Client: The target is a DUF1905 domain-containing protein from Nocardiaceae: MLLSQAKFPPAAYRRCEAIVSDRIRFDGVLEPLTWGKNTYTIIRVPPRLVEAAELWPTRRIDGSIDGLRLNLGLNKADSTVLSGSFVYIGAGLQRRLGVAAGDLVSCEFEPADPDLVPVPEDLARAMEDASCTTVWERKGASDRRRLLMPIDNAARPQTRAERITRLVSSLIESEQTEG

The starting binder is a nanobody, numbered sequentially: QVQLVESGGGPVEAGGSLRLSCAASGRDIDEYSIAWFRQAPGKEREFLSVLTWRTGTTSIADSVKGRFTMSRDPAKITVYLQMNGLKPEDTAVYYCAAIGGPFKNYGQNDDGYADWGQGTQVTVSS

Predicted complex (target, then binder):
Amino acid sequence: MLLSQAKFPPAAYRRCEAIVSDRIRFDGVLEPLTWGKNTYTIIRVPPRLVEAAELWPTRRIDGSIDGLRLNLGLNKADSTVLSGSFVYIGAGLQRRLGVAAGDLVSCEFEPADPDLVPVPEDLARAMEDASCTTVWERKGASDRRRLLMPIDNAARPQTRAERITRLVSSLIESEQTEG
Amino acid sequence: QVQLVESGGGPVEAGGSLRLSCAASGRDIDEYSIAWFRQAPGKEREFLSVLTWRTGTTSIADSVKGRFTMSRDPAKITVYLQMNGLKPEDTAVYYCAAIGGPFKNYGQNDDGYADWGQGTQVTVSS
Repeated sequence: MLLSQAKFPPAAYRRCEAIVSDRIRFDGVLEPLTWGKNTYTIIRVPPRLVEAAELWPTRRIDGSIDGLRLNLGLNKADSTVLSGSFVYIGAGLQRRLGVAAGDLVSCEFEPADPDLVPVPEDLARAMEDASCTTVWERKGASDRRRLLMPIDNAARPQTRAERITRLVSSLIESEQTEG
Repeated sequence: QVQLVESGGGPVEAGGSLRLSCAASGRDIDEYSIAWFRQAPGKEREFLSVLTWRTGTTSIADSVKGRFTMSRDPAKITVYLQMNGLKPEDTAVYYCAAIGGPFKNYGQNDDGYADWGQGTQVTVSS
């Protein structure tokens, strides 16, 4: 049964049909955020981008940092820790970008379409080679984002390749079971 | 890392109540926030609530505000989701999940939650 959801954001934010680009460019500062025994690395997001992204249920942004294509979820902290919204830049992403806390990066982002889940080129190629792209596309966006997370968070290239292989194998197995 | 086990799901009549439990174990629970999500068949996973363990503060999604309440028992290292006024559209698998830090994902954003329970089924009959 299809359920109608009347709470989609305004059409202007669901597509870029009338606009060449509505991306917001800003210099991002990798900042430390200490909590208990741990220090996390974040980039604060400009208020106008936060306001635009909040029109969407996922509250994600899509774009790039120093040319690396990324789709990131907005976060808040406990109000006693930090005000405003930010994105988390984990150790794996820091290594892919070649950056650390204190560094400046060039950011360009727009609100993400909740149904758009960008696939990294290496995974896309692996899925095409295995003829399982259709199985992937049938999954919901939330499930696709969850499946990408271990790949995106892999610390080493070997681990990333192994996780891509494992995901592709599971997609092939899923198609055979359904057939 | 944090291990999470949900319980307390089951069948319930519309208008009824259930309390879900999420027992947590692992190191340094004070460093985590624990959230409840749900996923109905054929639908996207939906954020419901989050509790920052160190402070005990919570945030509740607008869609369930007034009906659902999140709490904890520090002695049992357990969080709860009290669900009142249940409706058939609340039928779903309910998950708890943990994210390091004081981070509060809002909306339907499950980014950064690395530790998840296996889920507990809630079925609301009319």

Consultant: All structures and effects here are predicted; none comes from measurement.

Client: Can you tell me whether Phe103Tyr in the binder damages the interface?

Consultant: Yes, binding likely suffers. Phe103, in CDR3, rests against the target's Leu33, Tyr40, Phe86 and Tyr88, whereas the tyrosine variant cannot be placed reliably. The added hydroxyl may be awkward in this largely nonpolar patch, at least in the starting design.

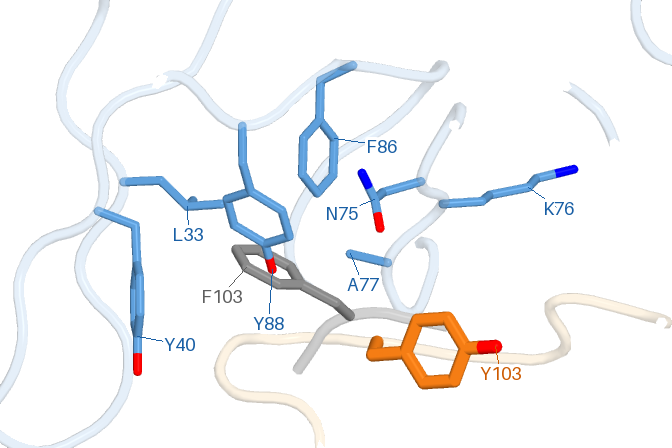
Phe103Tyr beside target Leu33, Tyr40, Phe86 and Tyr88, with the old side chain gray, the new one orange and target residues blue. Dashes in these pictures mark polar contacts in a single prediction; the text follows the consensus of the predictions, so the two can differ.

Client: Would you expect Asp111Ser to loosen the binder's hold?

Consultant: No, the predicted hold is about the same. This CDR3 aspartate forms a salt bridge with target Arg60 and a hydrogen bond to the backbone of target Gly73. Serine merely lies against Gly73, so those bonds appear dispensable. We keep the starting design.

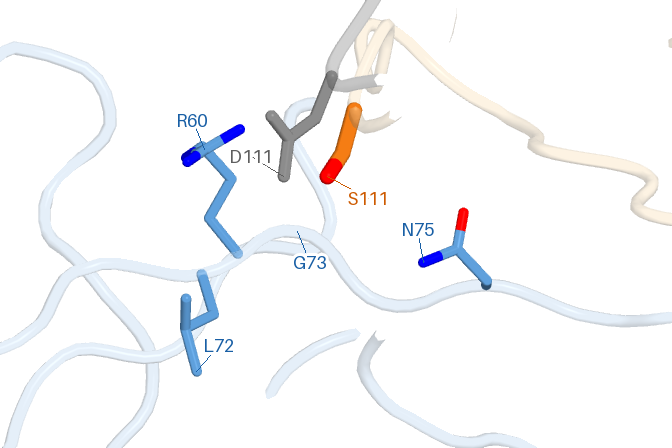
Asp111Ser with target Arg60 and Gly73.

Client: Predict the direction in which Asn105Val shifts affinity.

Consultant: Neither direction; affinity is likely about unchanged. Asn105 in CDR3 only grazes target Leu74 and Asn75, and valine finds no lasting contact, so there seems little to lose. The mutation is not retained.

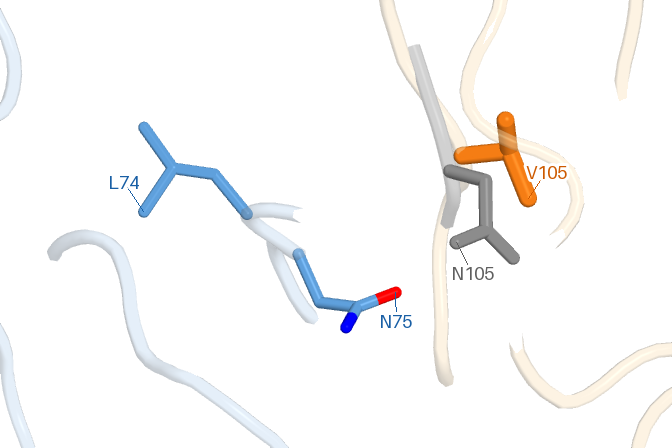
Asn105Val near target Leu74 and Asn75.

Client: Would Gly100Leu strengthen the grip?

Consultant: Yes, it is predicted to strengthen binding. Glycine at this CDR3 position hardly reaches target Tyr40, while leucine settles against it. Covering an aromatic residue with a nonpolar side chain plausibly explains the gain, even though the binder's Phe103 loses touch with target Leu33. This variant becomes the current lead.

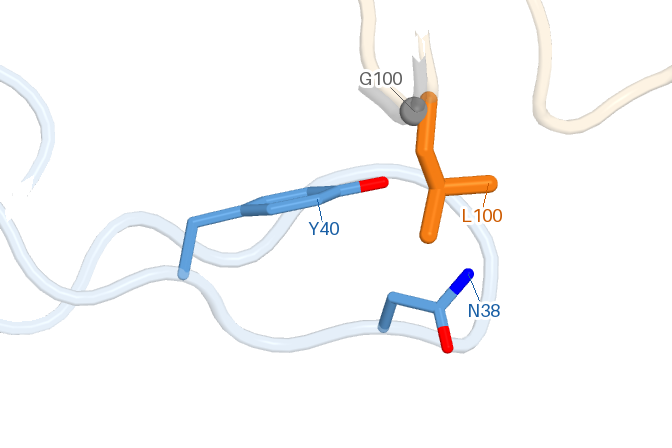
Gly100Leu with target Asn38 and Tyr40.

Client: Does Glu31Leu harm the interface of the current lead?

Consultant: Yes, binding likely suffers. Glu31 in CDR1 lies along the target's Gly36 and Lys37, hydrogen-bonding to the Lys37 backbone and to Asn38. Leucine contacts target Trp35 instead. Its side chain cannot form hydrogen bonds, which probably makes it a poorer partner for this polar loop. Glu31 stays.

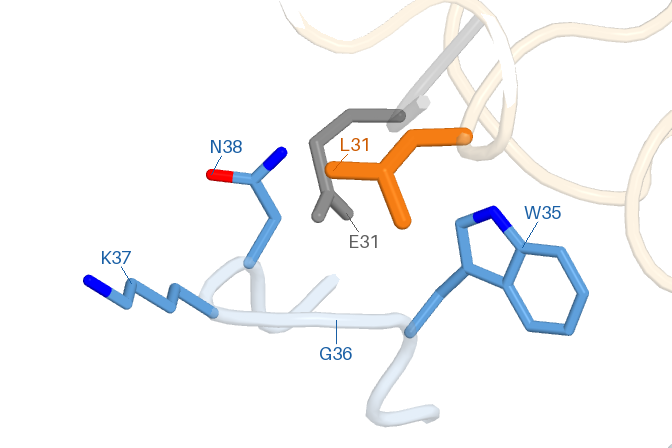
Glu31Leu beside target Trp35, Gly36, Lys37 and Asn38.

Client: Would you expect Pro102Gln to loosen the hold?

Consultant: Yes, the predicted hold is far looser. Pro102 in CDR3 sits against target Trp35, and with glutamine no dependable binding arrangement emerges. Proline's compact ring may both fit that surface and hold the binder's loop in shape.

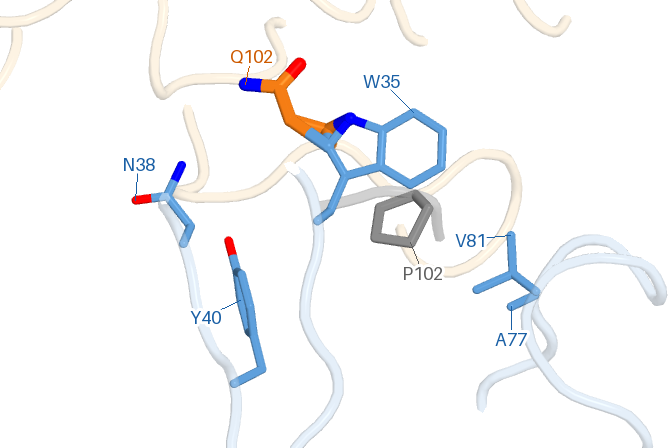
Pro102Gln with target Trp35, Ala77 and Val81.

Client: Which way does Tyr106Glu shift affinity?

Consultant: Upward; affinity likely rises. Tyr106 in CDR3 hydrogen-bonds to the target's Glu54 and Ser85 and leans on its Arg59, Leu74 and Lys76. Glutamate trades all that for a salt bridge with Arg59, and a negative charge plausibly suits this spot near two basic residues. The binder's Asn105 also gains a hydrogen bond to the Lys76 backbone. Glu106 joins Leu100 in the current lead.

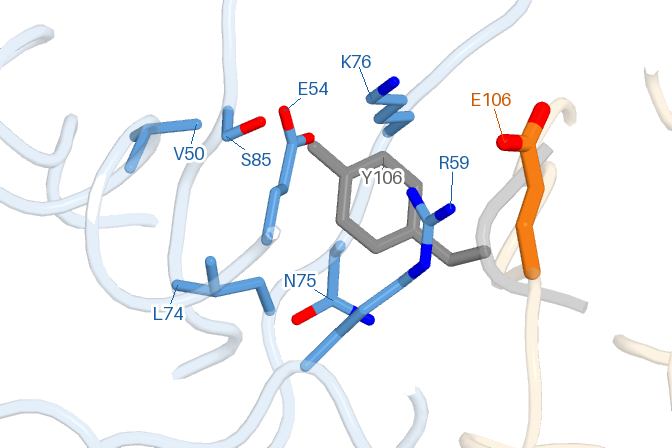
Tyr106Glu among target Glu54, Arg59, Lys76 and Ser85.

Client: Would Pro102Leu strengthen the grip?

Consultant: No, the predicted grip is much weaker. In the current lead, proline touches target Trp35 and Val81, and its backbone hydrogen-bonds to that of target Asp78. The leucine variant has no trustworthy placement. Since polar and nonpolar replacements both fare badly, proline's shape or rigidity probably matters more than greasiness alone.

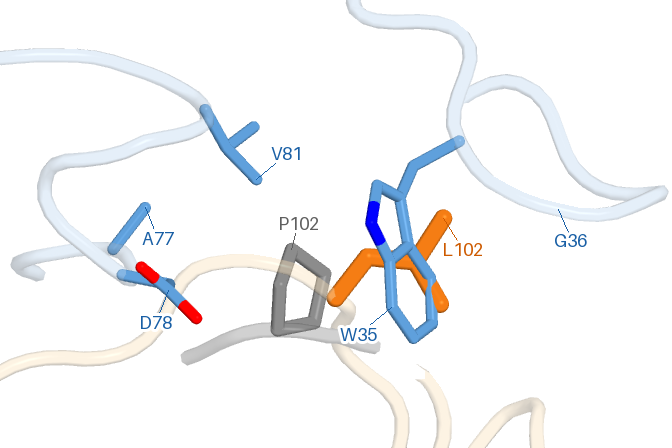
Pro102Leu laid onto the earlier design's pose, with target Trp35, Asp78 and Val81.

Client: Can you tell me whether Lys104Trp damages the interface?

Consultant: No, it likely benefits binding. Lys104 in CDR3 forms a backbone-to-backbone hydrogen bond with target Lys76 and lies against target Ala77 and Asp78. Tryptophan keeps these contacts and also rests on Lys76, while the binder's Thr52 gains a hydrogen bond to Asp78. The broad ring probably covers this loop better, and removing a positive charge near Lys76 may help. The current lead now carries Gly100Leu/Lys104Trp/Tyr106Glu.

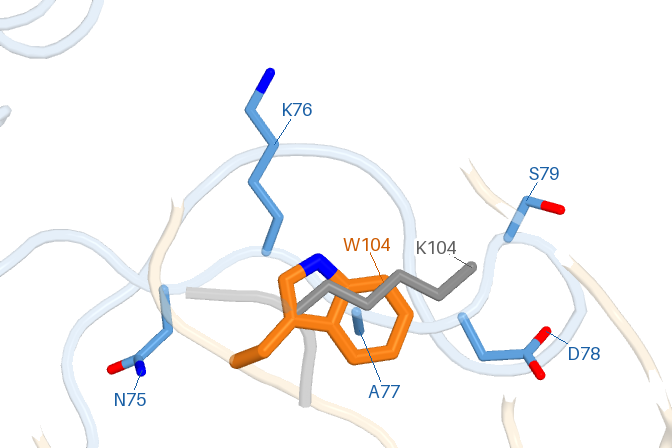
Lys104Trp against target Lys76, Ala77 and Asp78.

Client: Would you expect Asn109Lys to loosen the hold?

Consultant: Yes, it is predicted to loosen greatly. Asn109 in CDR3 hydrogen-bonds to the backbone of target Thr58, whereas lysine makes no persistent contact. A long, positive side chain is probably unwelcome near the target's Arg59 and Arg60. Asn109 stays.

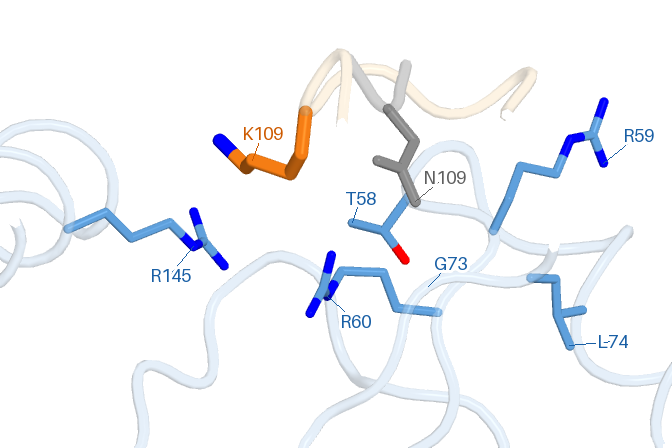
Asn109Lys near target Thr58, Arg59 and Arg60.

Client: Predict how Gly101Leu shifts affinity.

Consultant: Downward; affinity likely drops sharply. Gly101 in CDR3 just brushes target Trp35 and Tyr40. Leucine does press against Tyr40, but the binder's Pro102 loses its backbone bond to target Asp78, and its Glu31 loses the bond to target Lys37. The added bulk seems to displace the binder's loops, costing more than the new contact earns.

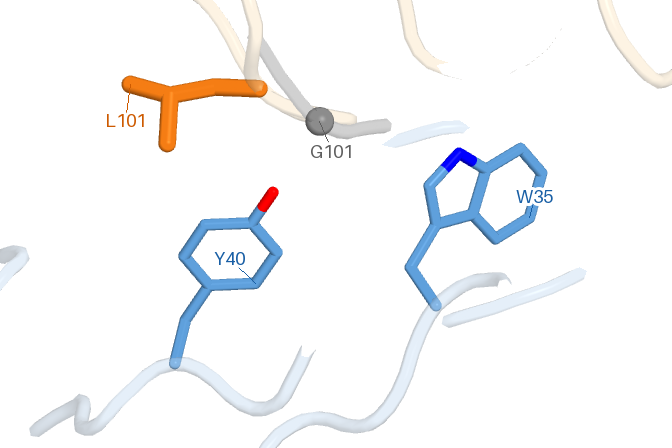
Gly101Leu with target Trp35 and Tyr40.

Client: Would Trp104Leu strengthen the grip?

Consultant: No, it is expected to weaken the grip considerably. Leucine keeps the backbone bond to target Lys76 but no longer rests against that residue. The binder's Thr52 also loses its bond to target Asp78, and its Phe103 parts from target Asn75 and Ala77. Being nonpolar is apparently not enough here, and Trp104 stays.

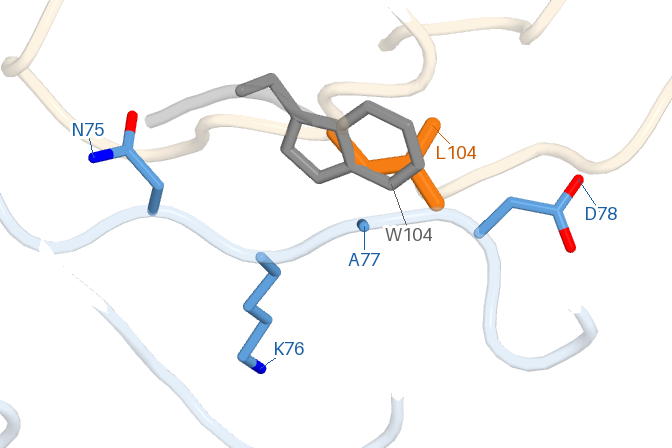
Trp104Leu beside target Lys76, Ala77 and Asp78.

Client: Does Phe103Tyr damage the interface when made in the current lead?

Consultant: No, binding likely holds. Tyrosine keeps phenylalanine's contacts with target Tyr40, Asn75, Ala77, Phe86 and Tyr88, giving up Leu33. The same mutation was predicted to hurt the starting design, so the mutations adopted since may steady the loop enough to tolerate a hydroxyl. With no gain, we keep Phe103.

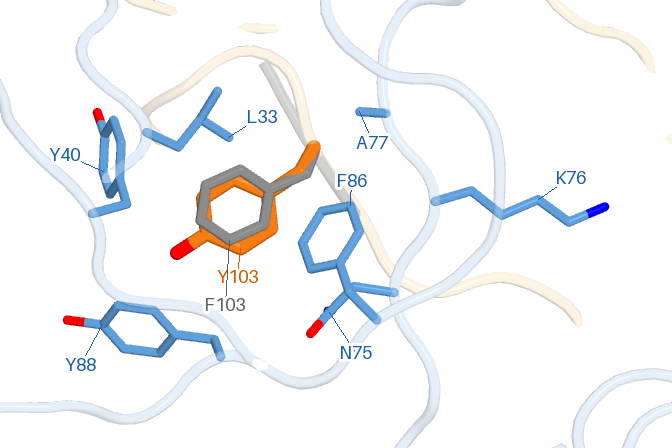
Phe103Tyr among target Leu33, Tyr40, Asn75, Ala77, Phe86 and Tyr88.

Client: Would you expect Asp110Gly to loosen the hold?

Consultant: Yes, the modelled hold loosens. Asp110 in CDR3 forms a salt bridge with Arg146 on a target helix, while glycine only skims target Met149. The binder's Glu106 also switches its salt bridge from target Arg59 to Lys76. Both the lost charge and a more flexible loop could contribute, so Asp110 stays.

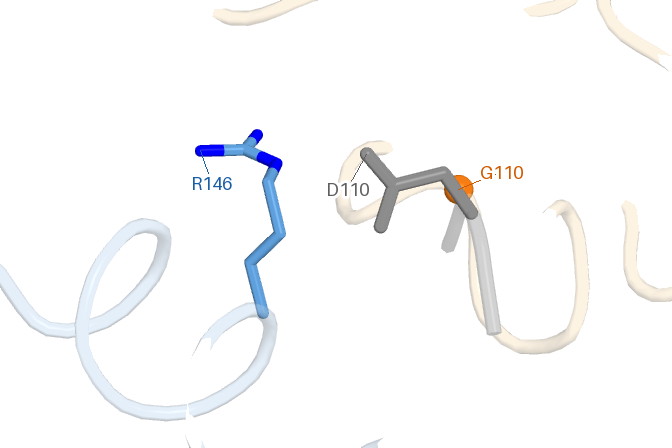
Asp110Gly with target Arg146.

Client: In which direction does Asp111Glu shift affinity?

Consultant: Neither; affinity is likely about unchanged. The longer glutamate keeps the salt bridge with target Arg60 but loses contact with target Met149. Together with the serine variant, this suggests a tolerant position. The current lead stands.

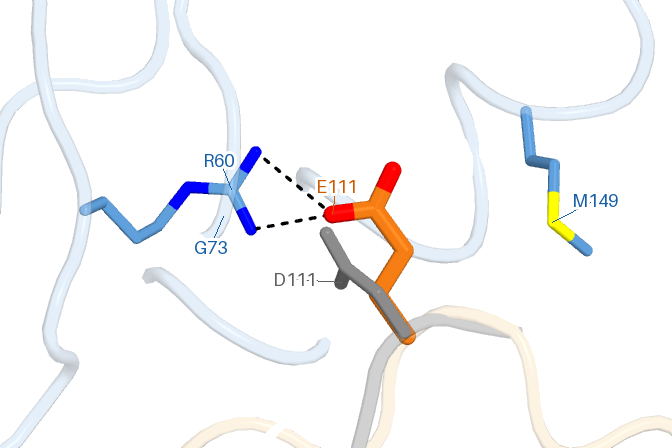
Asp111Glu with target Arg60, Gly73 and Met149.

Client: Would Trp104Phe strengthen the grip?

Consultant: No, predicted binding stays roughly where it was. Phenylalanine keeps the backbone bond to target Lys76 and still lies against Lys76 and Ala77, though no longer Asp78. Both aromatic residues cover Lys76, unlike lysine or leucine, which suggests that a flat ring is what counts. Trp104 is retained.

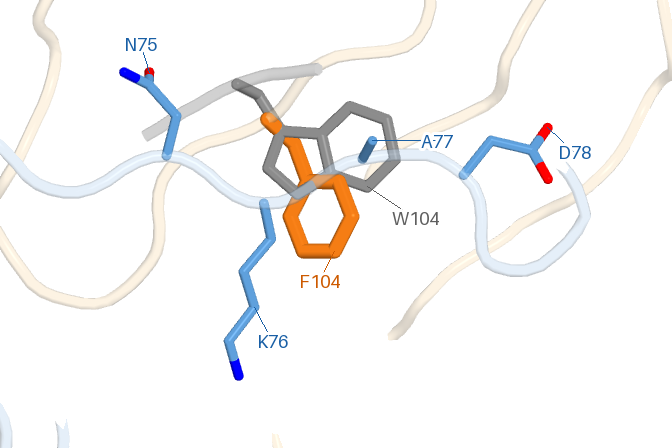
Trp104Phe against target Lys76, Ala77 and Asp78.

Client: Which design comes out best overall?

Consultant: Gly100Leu/Lys104Trp/Tyr106Glu, which is predicted to bind far better than the starting nanobody and has a confidently modelled interface: QVQLVESGGGPVEAGGSLRLSCAASGRDIDEYSIAWFRQAPGKEREFLSVLTWRTGTTSIADSVKGRFTMSRDPAKITVYLQMNGLKPEDTAVYYCAAILGPFWNEGQNDDGYADWGQGTQVTVSS

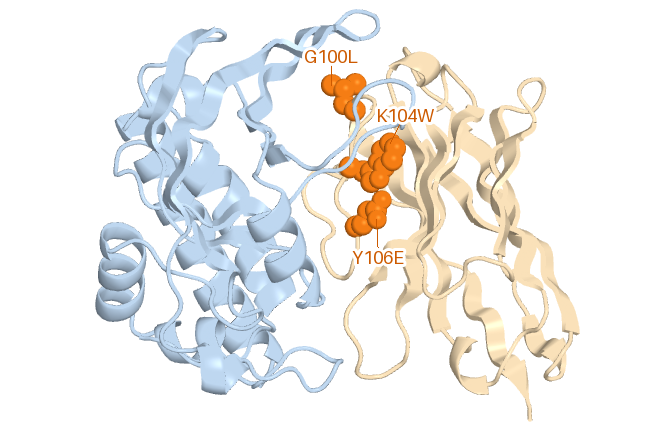
The final complex, with the target pale blue, the binder pale orange and the side chains that differ from the start as orange spheres.

Client: What does this target want from a binder?

Consultant: The predictions favor an interface carried mainly by CDR3. At its center, they favor leucine over glycine at binder position 100, glycine at 101, and proline at 102 against target Trp35. Phenylalanine at 103 suits the patch around target Tyr40, Phe86 and Tyr88, with tyrosine tolerated only in the improved design. Position 104 does best with an aromatic ring over target Lys76.

Around that center, they favor acidic binder residues: Glu106 facing target Arg59, Asp110 facing target Arg146, and Glu31 at the target's Lys37 loop. The binder's Asn109 supplies a hydrogen bond to the target's Thr58 backbone. Binder position 111 tolerates serine or glutamate, and 105 tolerated valine in the starting design.

The changes to avoid, by these predictions, are replacing Pro102, adding bulk at 101, putting leucine at 31 or 104, placing lysine at 109, and reducing Asp110 to glycine.